Mutating a minibinder against the N-terminal domain of RimO

The binder covers a mostly helical surface where nonpolar side chains lie among acidic and basic ones. That surface belongs to the MTTase N-terminal domain of the ribosomal protein uS12 methylthiotransferase RimO from Thermodesulfovibrio yellowstonii.

Target sequence: KNFTVITLGCPKNTVDSRHLIDALTKEGFYYVEEFKKADFVFINTCCFINDAKEESIDEILTAAKFKIDRKLIVFGCLSKRYGKELEKEIPEIDAVFGVDEKDKIIDYIKQFSK

Starting minibinder, 79 residues: SPTIPERKAEAENNIAWGKKALREHGDPGDPYAISLYHRLIQAFKDLLRAFDEGDEEKMSKAEHRVRKGKTLVVILLNQ

Structure prediction before any mutation:
């Protein structure tokens, strides 16, 4: 199955996203750049300043608009801080993970491996 | 799916709600909160205008801004 990762914020998030991509690739999932080709869309969120929080929420809502036959997974610090509220307000989100929960993300997506 | 009249009534109710929230968060209130409420009210006003004009693209853009504004208020202001 195909996946993509949308990375918001700082260089640390870029590194975290690369690590996730590498880990999922090792598990047999295929990275794609194009949102429309992905079965799983990951959004790596940022919350350091209000503008970053707004950008993260905007990206989540944009991905939610095109959620047909795909999973929307949100992780990172916005999710750690506001995860419950995010799930309640944006029911299109299939899963929310905090910072440093990459192993849990991998376990989650592996249940859809066939 | 709600009809256009139902969507307009909802937008008007949310504008009234936002104006009430602005009165409750007025000066010396939090400038960021005030900004979010103003942006949300404007998004609903733009949506009402789009309904009146029958402009599907403007409706779609305004609806996105409305959803973003509501989400920001609910999540970031702990309402």

The binder's third helix lies across target residues including Ile57, Asp58, Leu61, Tyr82 and Glu89, while its second helix reaches the target's Asn50 and Glu54. Each design is made from, and compared with, the best design so far. Every structure, and every gain, loss or lack of change, is estimated by computation rather than measured.

1. What happens when the binder's Asn13 is mutated to Ala and Phe51 to Leu? Predicted affinity stays about level. Position 13 in the first helix and position 51 in the second make no lasting contact with the target before or after. The starting design remains the best design so far.

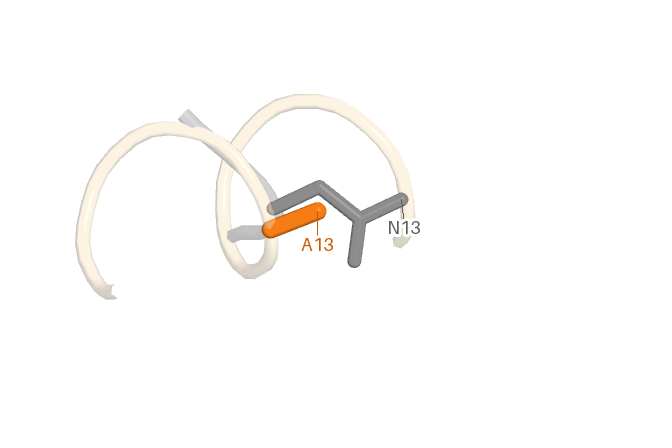
Asn13 to Ala, with the old side chain gray and the new one orange; target residues, otherwise blue, are too distant to appear. Here and below, any dashes link polar atoms that lie close in one sampled model; the text counts only contacts that most of the models share.

2. How does Ala33 to Gly fare together with Phe51 to Leu? This design scores above the start, and both mutations are carried forward. Both sit in the second helix and neither engages the target, so contacts do not explain the gain. The neutral result of design 1, which also has Leu51, hints at a role for Gly33, but neither mutation is tested alone.

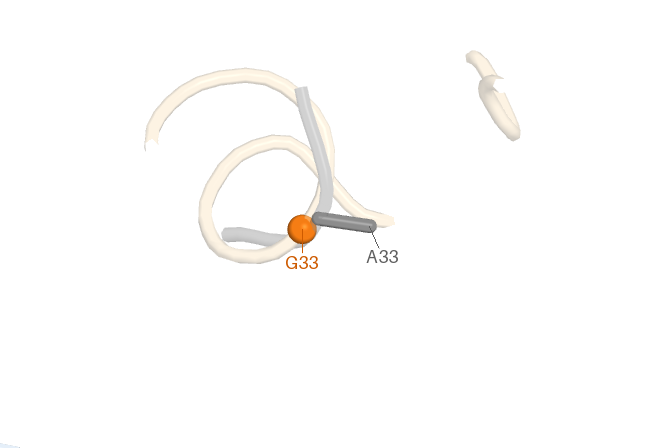
Ala33 to Gly, with no target residue near enough to show.

3. Does Pro31 to Glu make a difference? It is predicted to be tolerated, with no clear benefit, and Pro31 stays. Neither residue holds a contact with the target from this second-helix position, which may be why the added charge matters little.

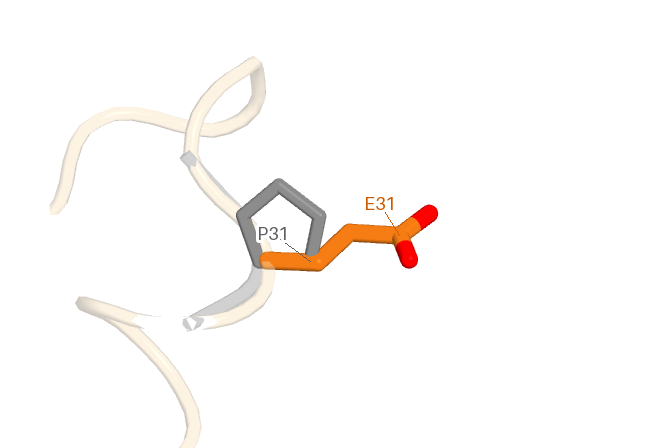
Pro31 to Glu, with no target residue in range.

4. What does Tyr32 to Arg do in the second helix? Predicted affinity falls sharply, so Tyr32 is kept. The tyrosine rests against the target's Asn50 and Glu54 and hydrogen-bonds to Glu54, whereas arginine only grazes Asn50. Third-helix contacts shift too: the binder's Lys68 gains a salt bridge to target Glu54, while its Ile75 and Leu76 lose target Glu85 and Tyr82, respectively. A positive charge near an acidic patch seems a poor substitute for a ring that supplies both a broad surface and a hydroxyl.

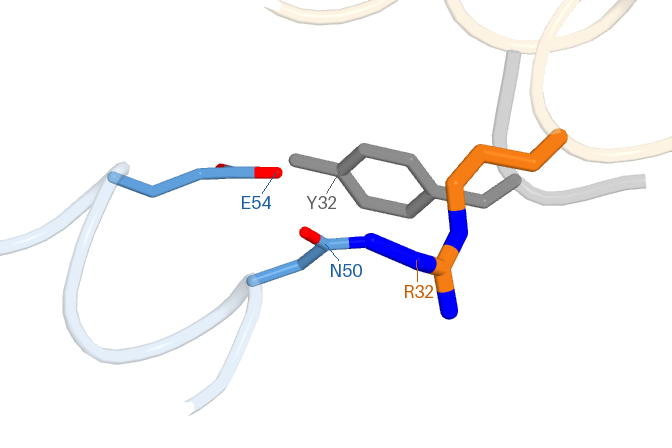
Tyr32 to Arg beside the target's Asn50 and Glu54.

5. What follows from Ile75 to Met in the third helix? The mutation is predicted to strengthen binding and joins the best design so far. Isoleucine touches the target's Tyr82, Glu85 and Leu86; methionine keeps Tyr82 and Leu86 and trades Glu85 for Ile57 and Leu78. Its flexible, unbranched chain may settle more easily into this hydrophobic cluster. Elsewhere, binder Arg67 gains a hydrogen bond to the backbone of target Glu89, binder Lys68 picks up target Glu54 and Ile57, and binder Leu76 loses target Lys53 and Tyr82.

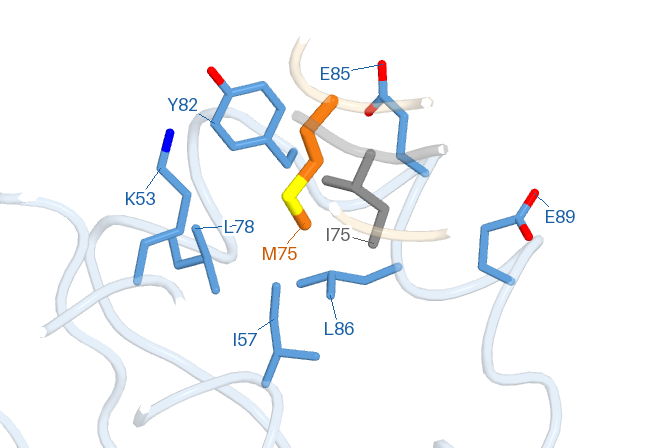
Ile75 to Met among target residues including Ile57, Leu78, Tyr82 and Leu86.

6. Does Ser60 to Gln matter? Predicted affinity hardly moves, and Ser60 is retained. This third-helix serine hydrogen-bonds to the target's Lys65, while glutamine finds no regular partner. That bond therefore appears to contribute little.

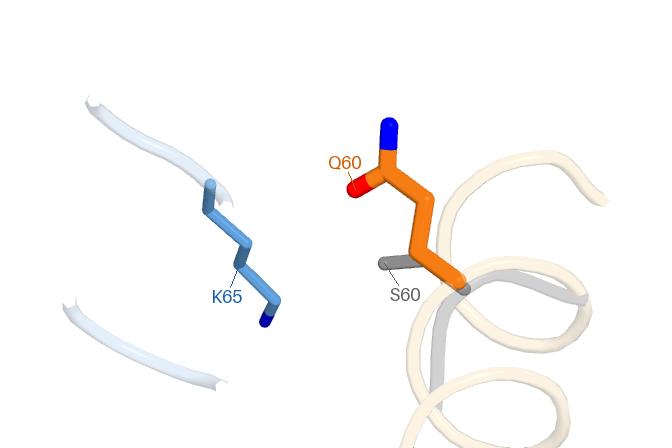
Ser60 to Gln near the target's Lys65.

7. What is the effect of Leu36 to Tyr with His64 to Ile? The pair is predicted to be severely damaging and is dropped. In the second helix, Tyr36 hydrogen-bonds to target Asn50 and leans on Glu54, which leucine only brushes. In the third, however, Ile64 loses histidine's hydrogen bond to target Asp58 and most of its contact with Leu61. The binder's Tyr32, Ser60 and Arg67 also lose hydrogen bonds. These losses plausibly outweigh the new contacts, though the cost cannot be assigned to either mutation alone.

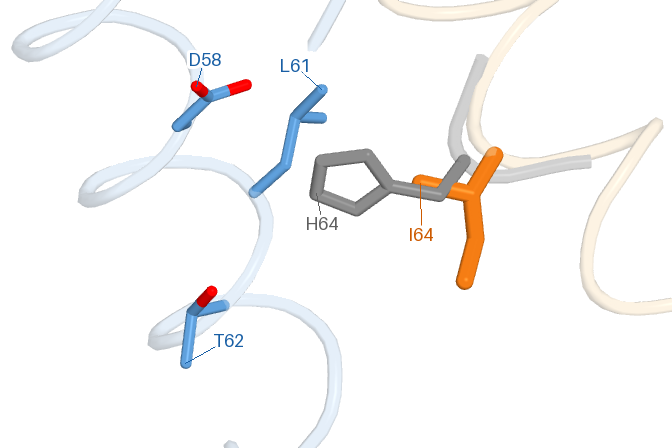
His64 to Ile facing the target's Asp58, Leu61 and Thr62.

8. And His64 to Val with Lys68 to Asn? This design scores far below the best design so far, and neither mutation is kept. Valine cannot hydrogen-bond to target Asp58 and scarcely reaches Leu61. One helical turn along, the binder's Lys68 forms salt bridges with target Glu54 and Asp58; the shorter, neutral asparagine manages only a hydrogen bond to Asp58 and contact with Ile57. Together the mutations probably leave the two acids poorly partnered.

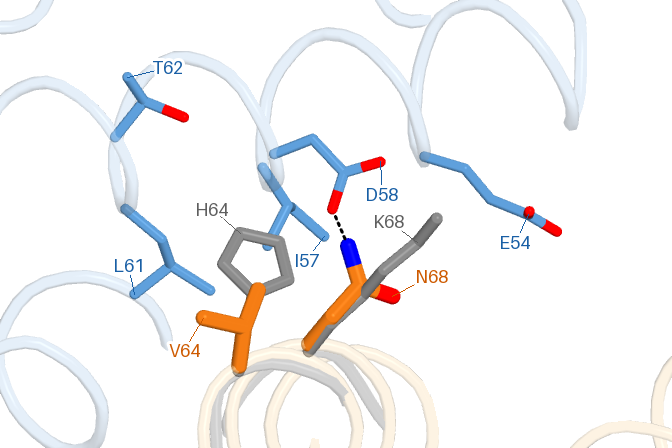
Lys68 to Asn and His64 to Val with the target's Glu54, Ile57, Asp58, Leu61 and Thr62.

9. What comes of Leu36 to Arg? It is predicted to weaken binding, so Leu36 stays. Arginine turns leucine's faint contact with target Glu54 into a salt bridge, but the binder's Arg39 loses its own bridge to that residue. The neighboring arginines appear to compete for one carboxylate, and may also repel each other.

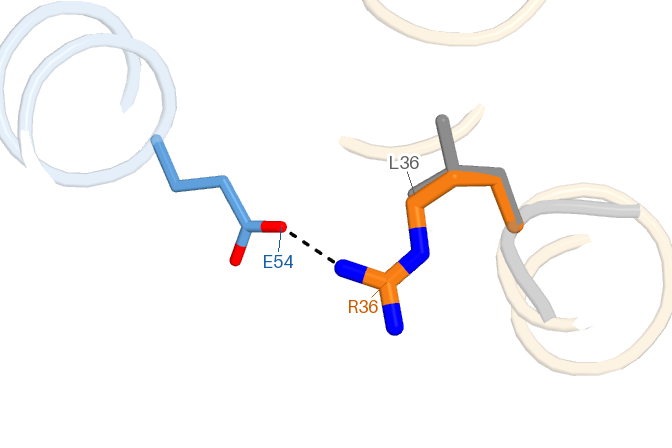
Leu36 to Arg next to the target's Glu54.

10. How does the binder respond to Lys68 to Tyr? Predicted affinity falls steeply, and lysine is retained. Tyrosine still lies against the target's Glu54, Ile57 and Asp58 and hydrogen-bonds to Glu54, but the salt bridges disappear, as do hydrogen bonds from the binder's Ser60 and Asn78. Since the ring covers the same target residues, the missing positive charge is a likely cause.

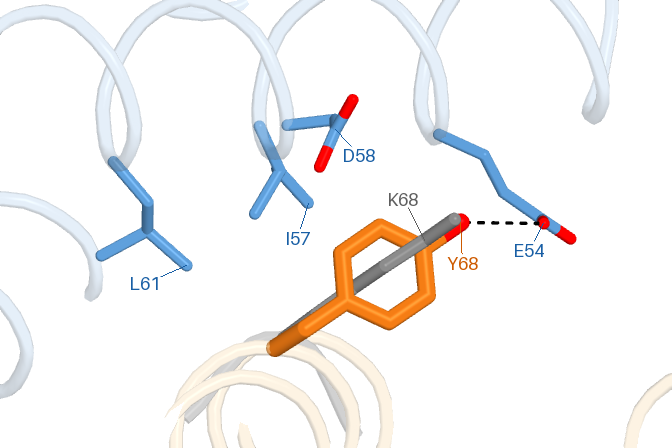
Lys68 to Tyr against the target's Glu54, Ile57, Asp58 and Leu61.

11. What about Arg67 to Glu combined with Gln79 to Ile? The combination is predicted to weaken binding greatly and is set aside. Glu67 still touches target Leu61 but lacks arginine's salt bridge to Glu92 and hydrogen bond to the Glu89 backbone. At the binder's tail, Ile79 gives up glutamine's light contact with target Arg81 and Tyr82. Among other shifts, binder Lys68 loses its bridge to target Glu54. Placing an acid near the target's glutamates is probably unfavorable, although this design does not separate the two mutations.

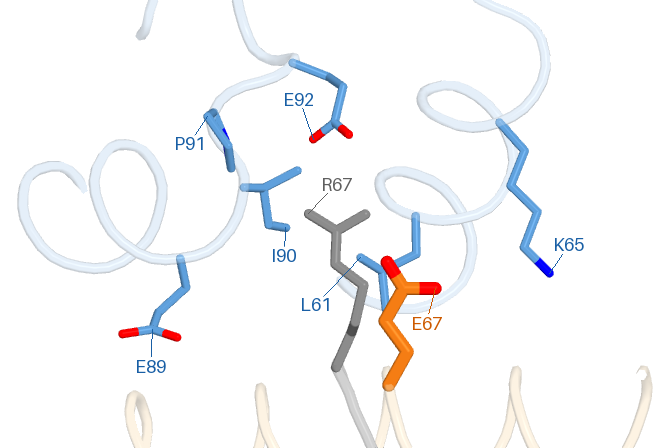
Arg67 to Glu with target residues including Leu61, Glu89 and Glu92.

12. Where do Leu36 to His and Lys68 to Arg leave the design? It scores below the best design so far, and both are discarded. His36 skims target Glu54 just as leucine does, and Arg68 reproduces lysine's contacts, including the salt bridges to target Glu54 and Asp58. The contacts do not account for the decline, and either mutation could be responsible.

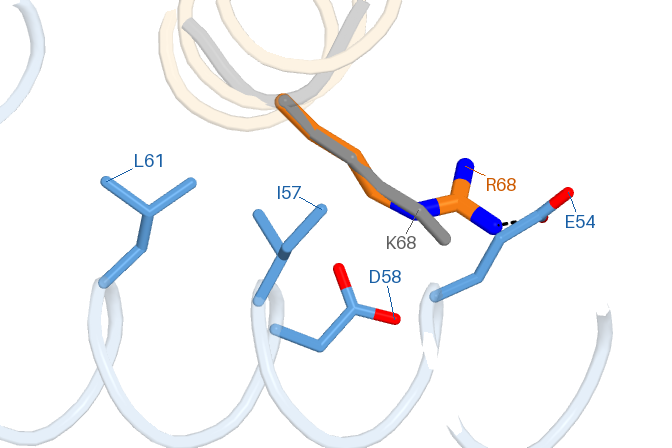
Lys68 to Arg alongside the target's Glu54, Ile57, Asp58 and Leu61.

13. Does Glu63 to Asn change anything? The predicted effect is neutral, and Glu63 remains. Although this position belongs to the third helix, neither side chain engages the target consistently.

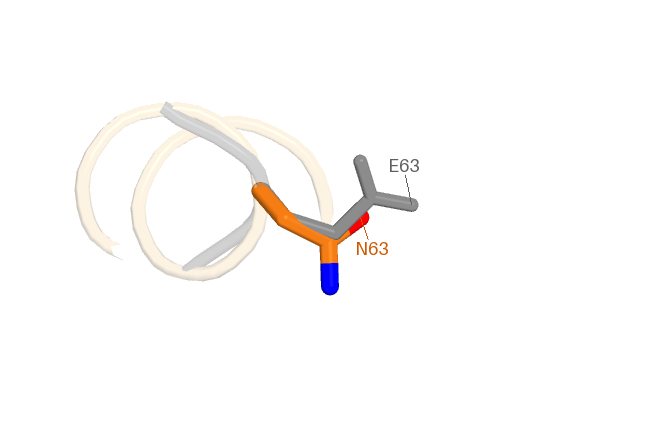
Glu63 to Asn, with no target residue close enough to draw.

14. What results from Thr71 to Val with Met75 to Ile? The pair is predicted to be tolerated, but offers no advantage and is not adopted. Val71 keeps threonine's contacts with target Ile57 and Glu89 and adds Ile90, while Ile75 retains only Tyr82 of methionine's target partners. Given design 5, valine may be offsetting a loss at position 75, but it is not tested alone.

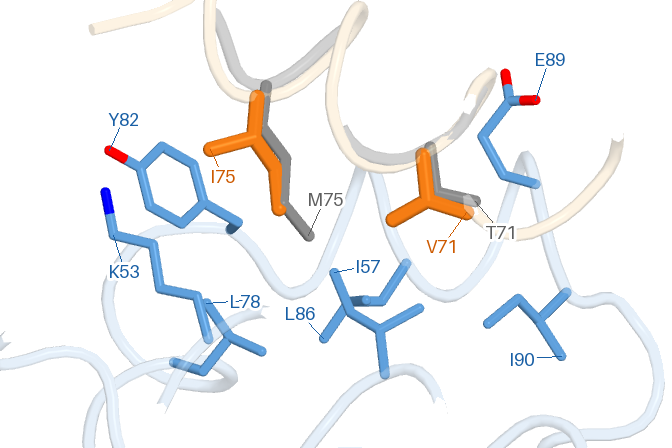
Met75 to Ile and Thr71 to Val amid target residues including Ile57, Tyr82, Glu89 and Ile90.

15. How does Val66 to Gly turn out? Predicted affinity rises, making this the best design so far. Neither residue at this third-helix position has a persistent target contact, but the binder's Lys70, one turn away, now meets target Glu89 and forms a salt bridge. The benefit may be indirect, with removal of the valine side chain letting the lysine or its helix adjust.

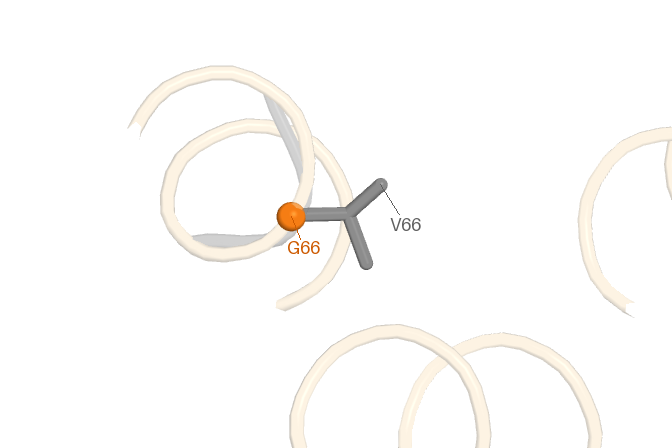
Val66 to Gly, with no target residue nearby to show.

16. What do Leu72 to Tyr and Asn78 to His do together? These third-helix mutations are predicted to be damaging and are left behind. Leu72 sits against target Glu54 and Ile57; tyrosine keeps Ile57, exchanges Glu54 for Lys53 and hydrogen-bonds to Asn50. His78 preserves asparagine's contact with target Glu85, hydrogen-bonds to it and reaches Tyr82. The added contacts do not explain the drop, though the bulkier rings may fit less comfortably.

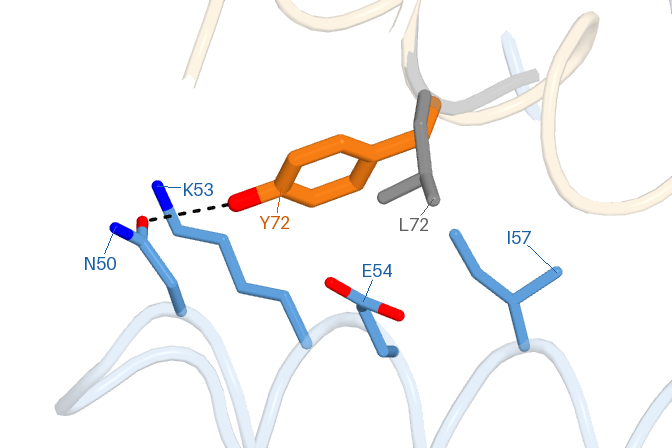
Leu72 to Tyr with the target's Asn50, Lys53, Glu54 and Ile57.

17. How does Met75 to Leu compare? It scores about level with the best design so far, so Met75 stays. Leucine touches target Lys53 and Tyr82, giving up Ile57, Leu78 and Leu86. Methionine's particular contacts thus seem dispensable. What it shares with leucine, a nonpolar chain without isoleucine's branch beside the backbone, may matter more.

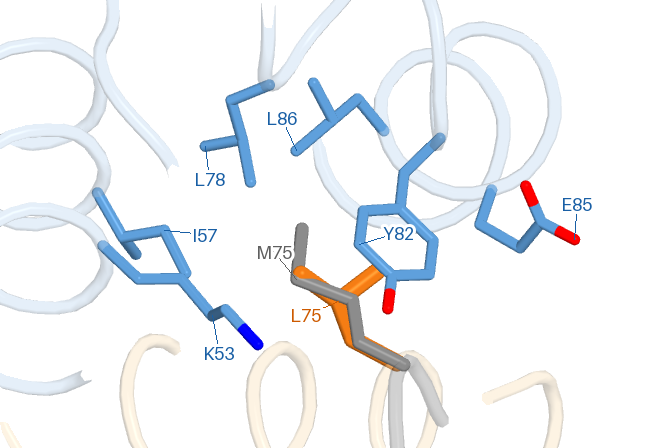
Met75 to Leu near target residues including Lys53, Ile57, Leu78 and Tyr82.

18. What does Met75 to Tyr bring? Predicted affinity falls, and methionine is kept. Tyrosine holds target Leu78 and Tyr82 and adds Lys53, but loses Ile57 and Leu86. Because leucine loses those too without a penalty, the rigid ring or its polar hydroxyl is the likelier problem in this hydrophobic cluster.

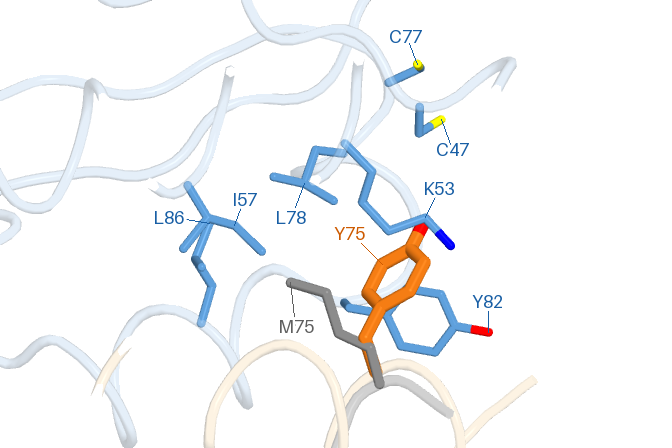
Met75 to Tyr among target residues including Lys53, Ile57, Leu78, Tyr82 and Leu86.

The best design overall is design 15, which carries Ala33 to Gly, Phe51 to Leu, Val66 to Gly and Ile75 to Met. It scores far above the start, and its interface is predicted with confidence.

Its sequence: SPTIPERKAEAENNIAWGKKALREHGDPGDPYGISLYHRLIQAFKDLLRALDEGDEEKMSKAEHRGRKGKTLVVMLLNQ

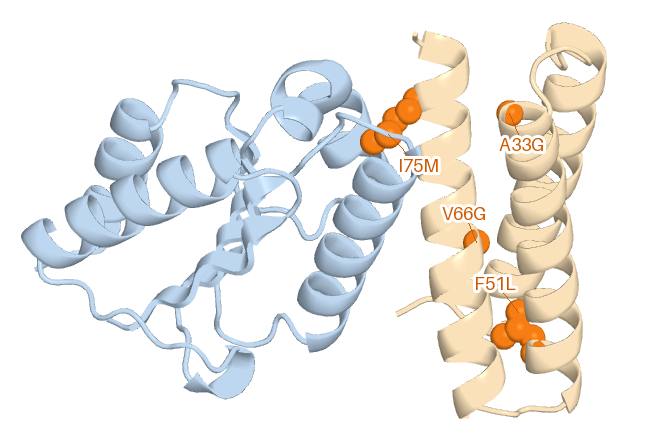
The whole final complex, with the target pale blue, the binder pale orange and side chains that differ from the start as orange spheres.

Against this target, the predictions favor positive charges and hydrogen-bonding groups facing the acids. The binder's Tyr32 and Arg39 engage target Glu54, its His64 bonds to Asp58, and its Lys68 bridges both. Binder Arg67 and Lys70 pair with target Glu92 and Glu89, respectively. Beside these polar contacts, the binder's Thr71 and Leu72 cover target Ile57, and position 75 does best with methionine or leucine against target Tyr82. Positions without direct contact can also count, as glycine at binder position 66 suggests.

The predictions disfavor arginine at binder positions 32 and 36 and tyrosine at 68 or 75. Designs with a branched nonpolar residue at 64 or an acid at 67 also fare very poorly, though each carries a second mutation. Above all, they favor preserving the partners of the target's Glu54 and Asp58 over adding contacts that displace them.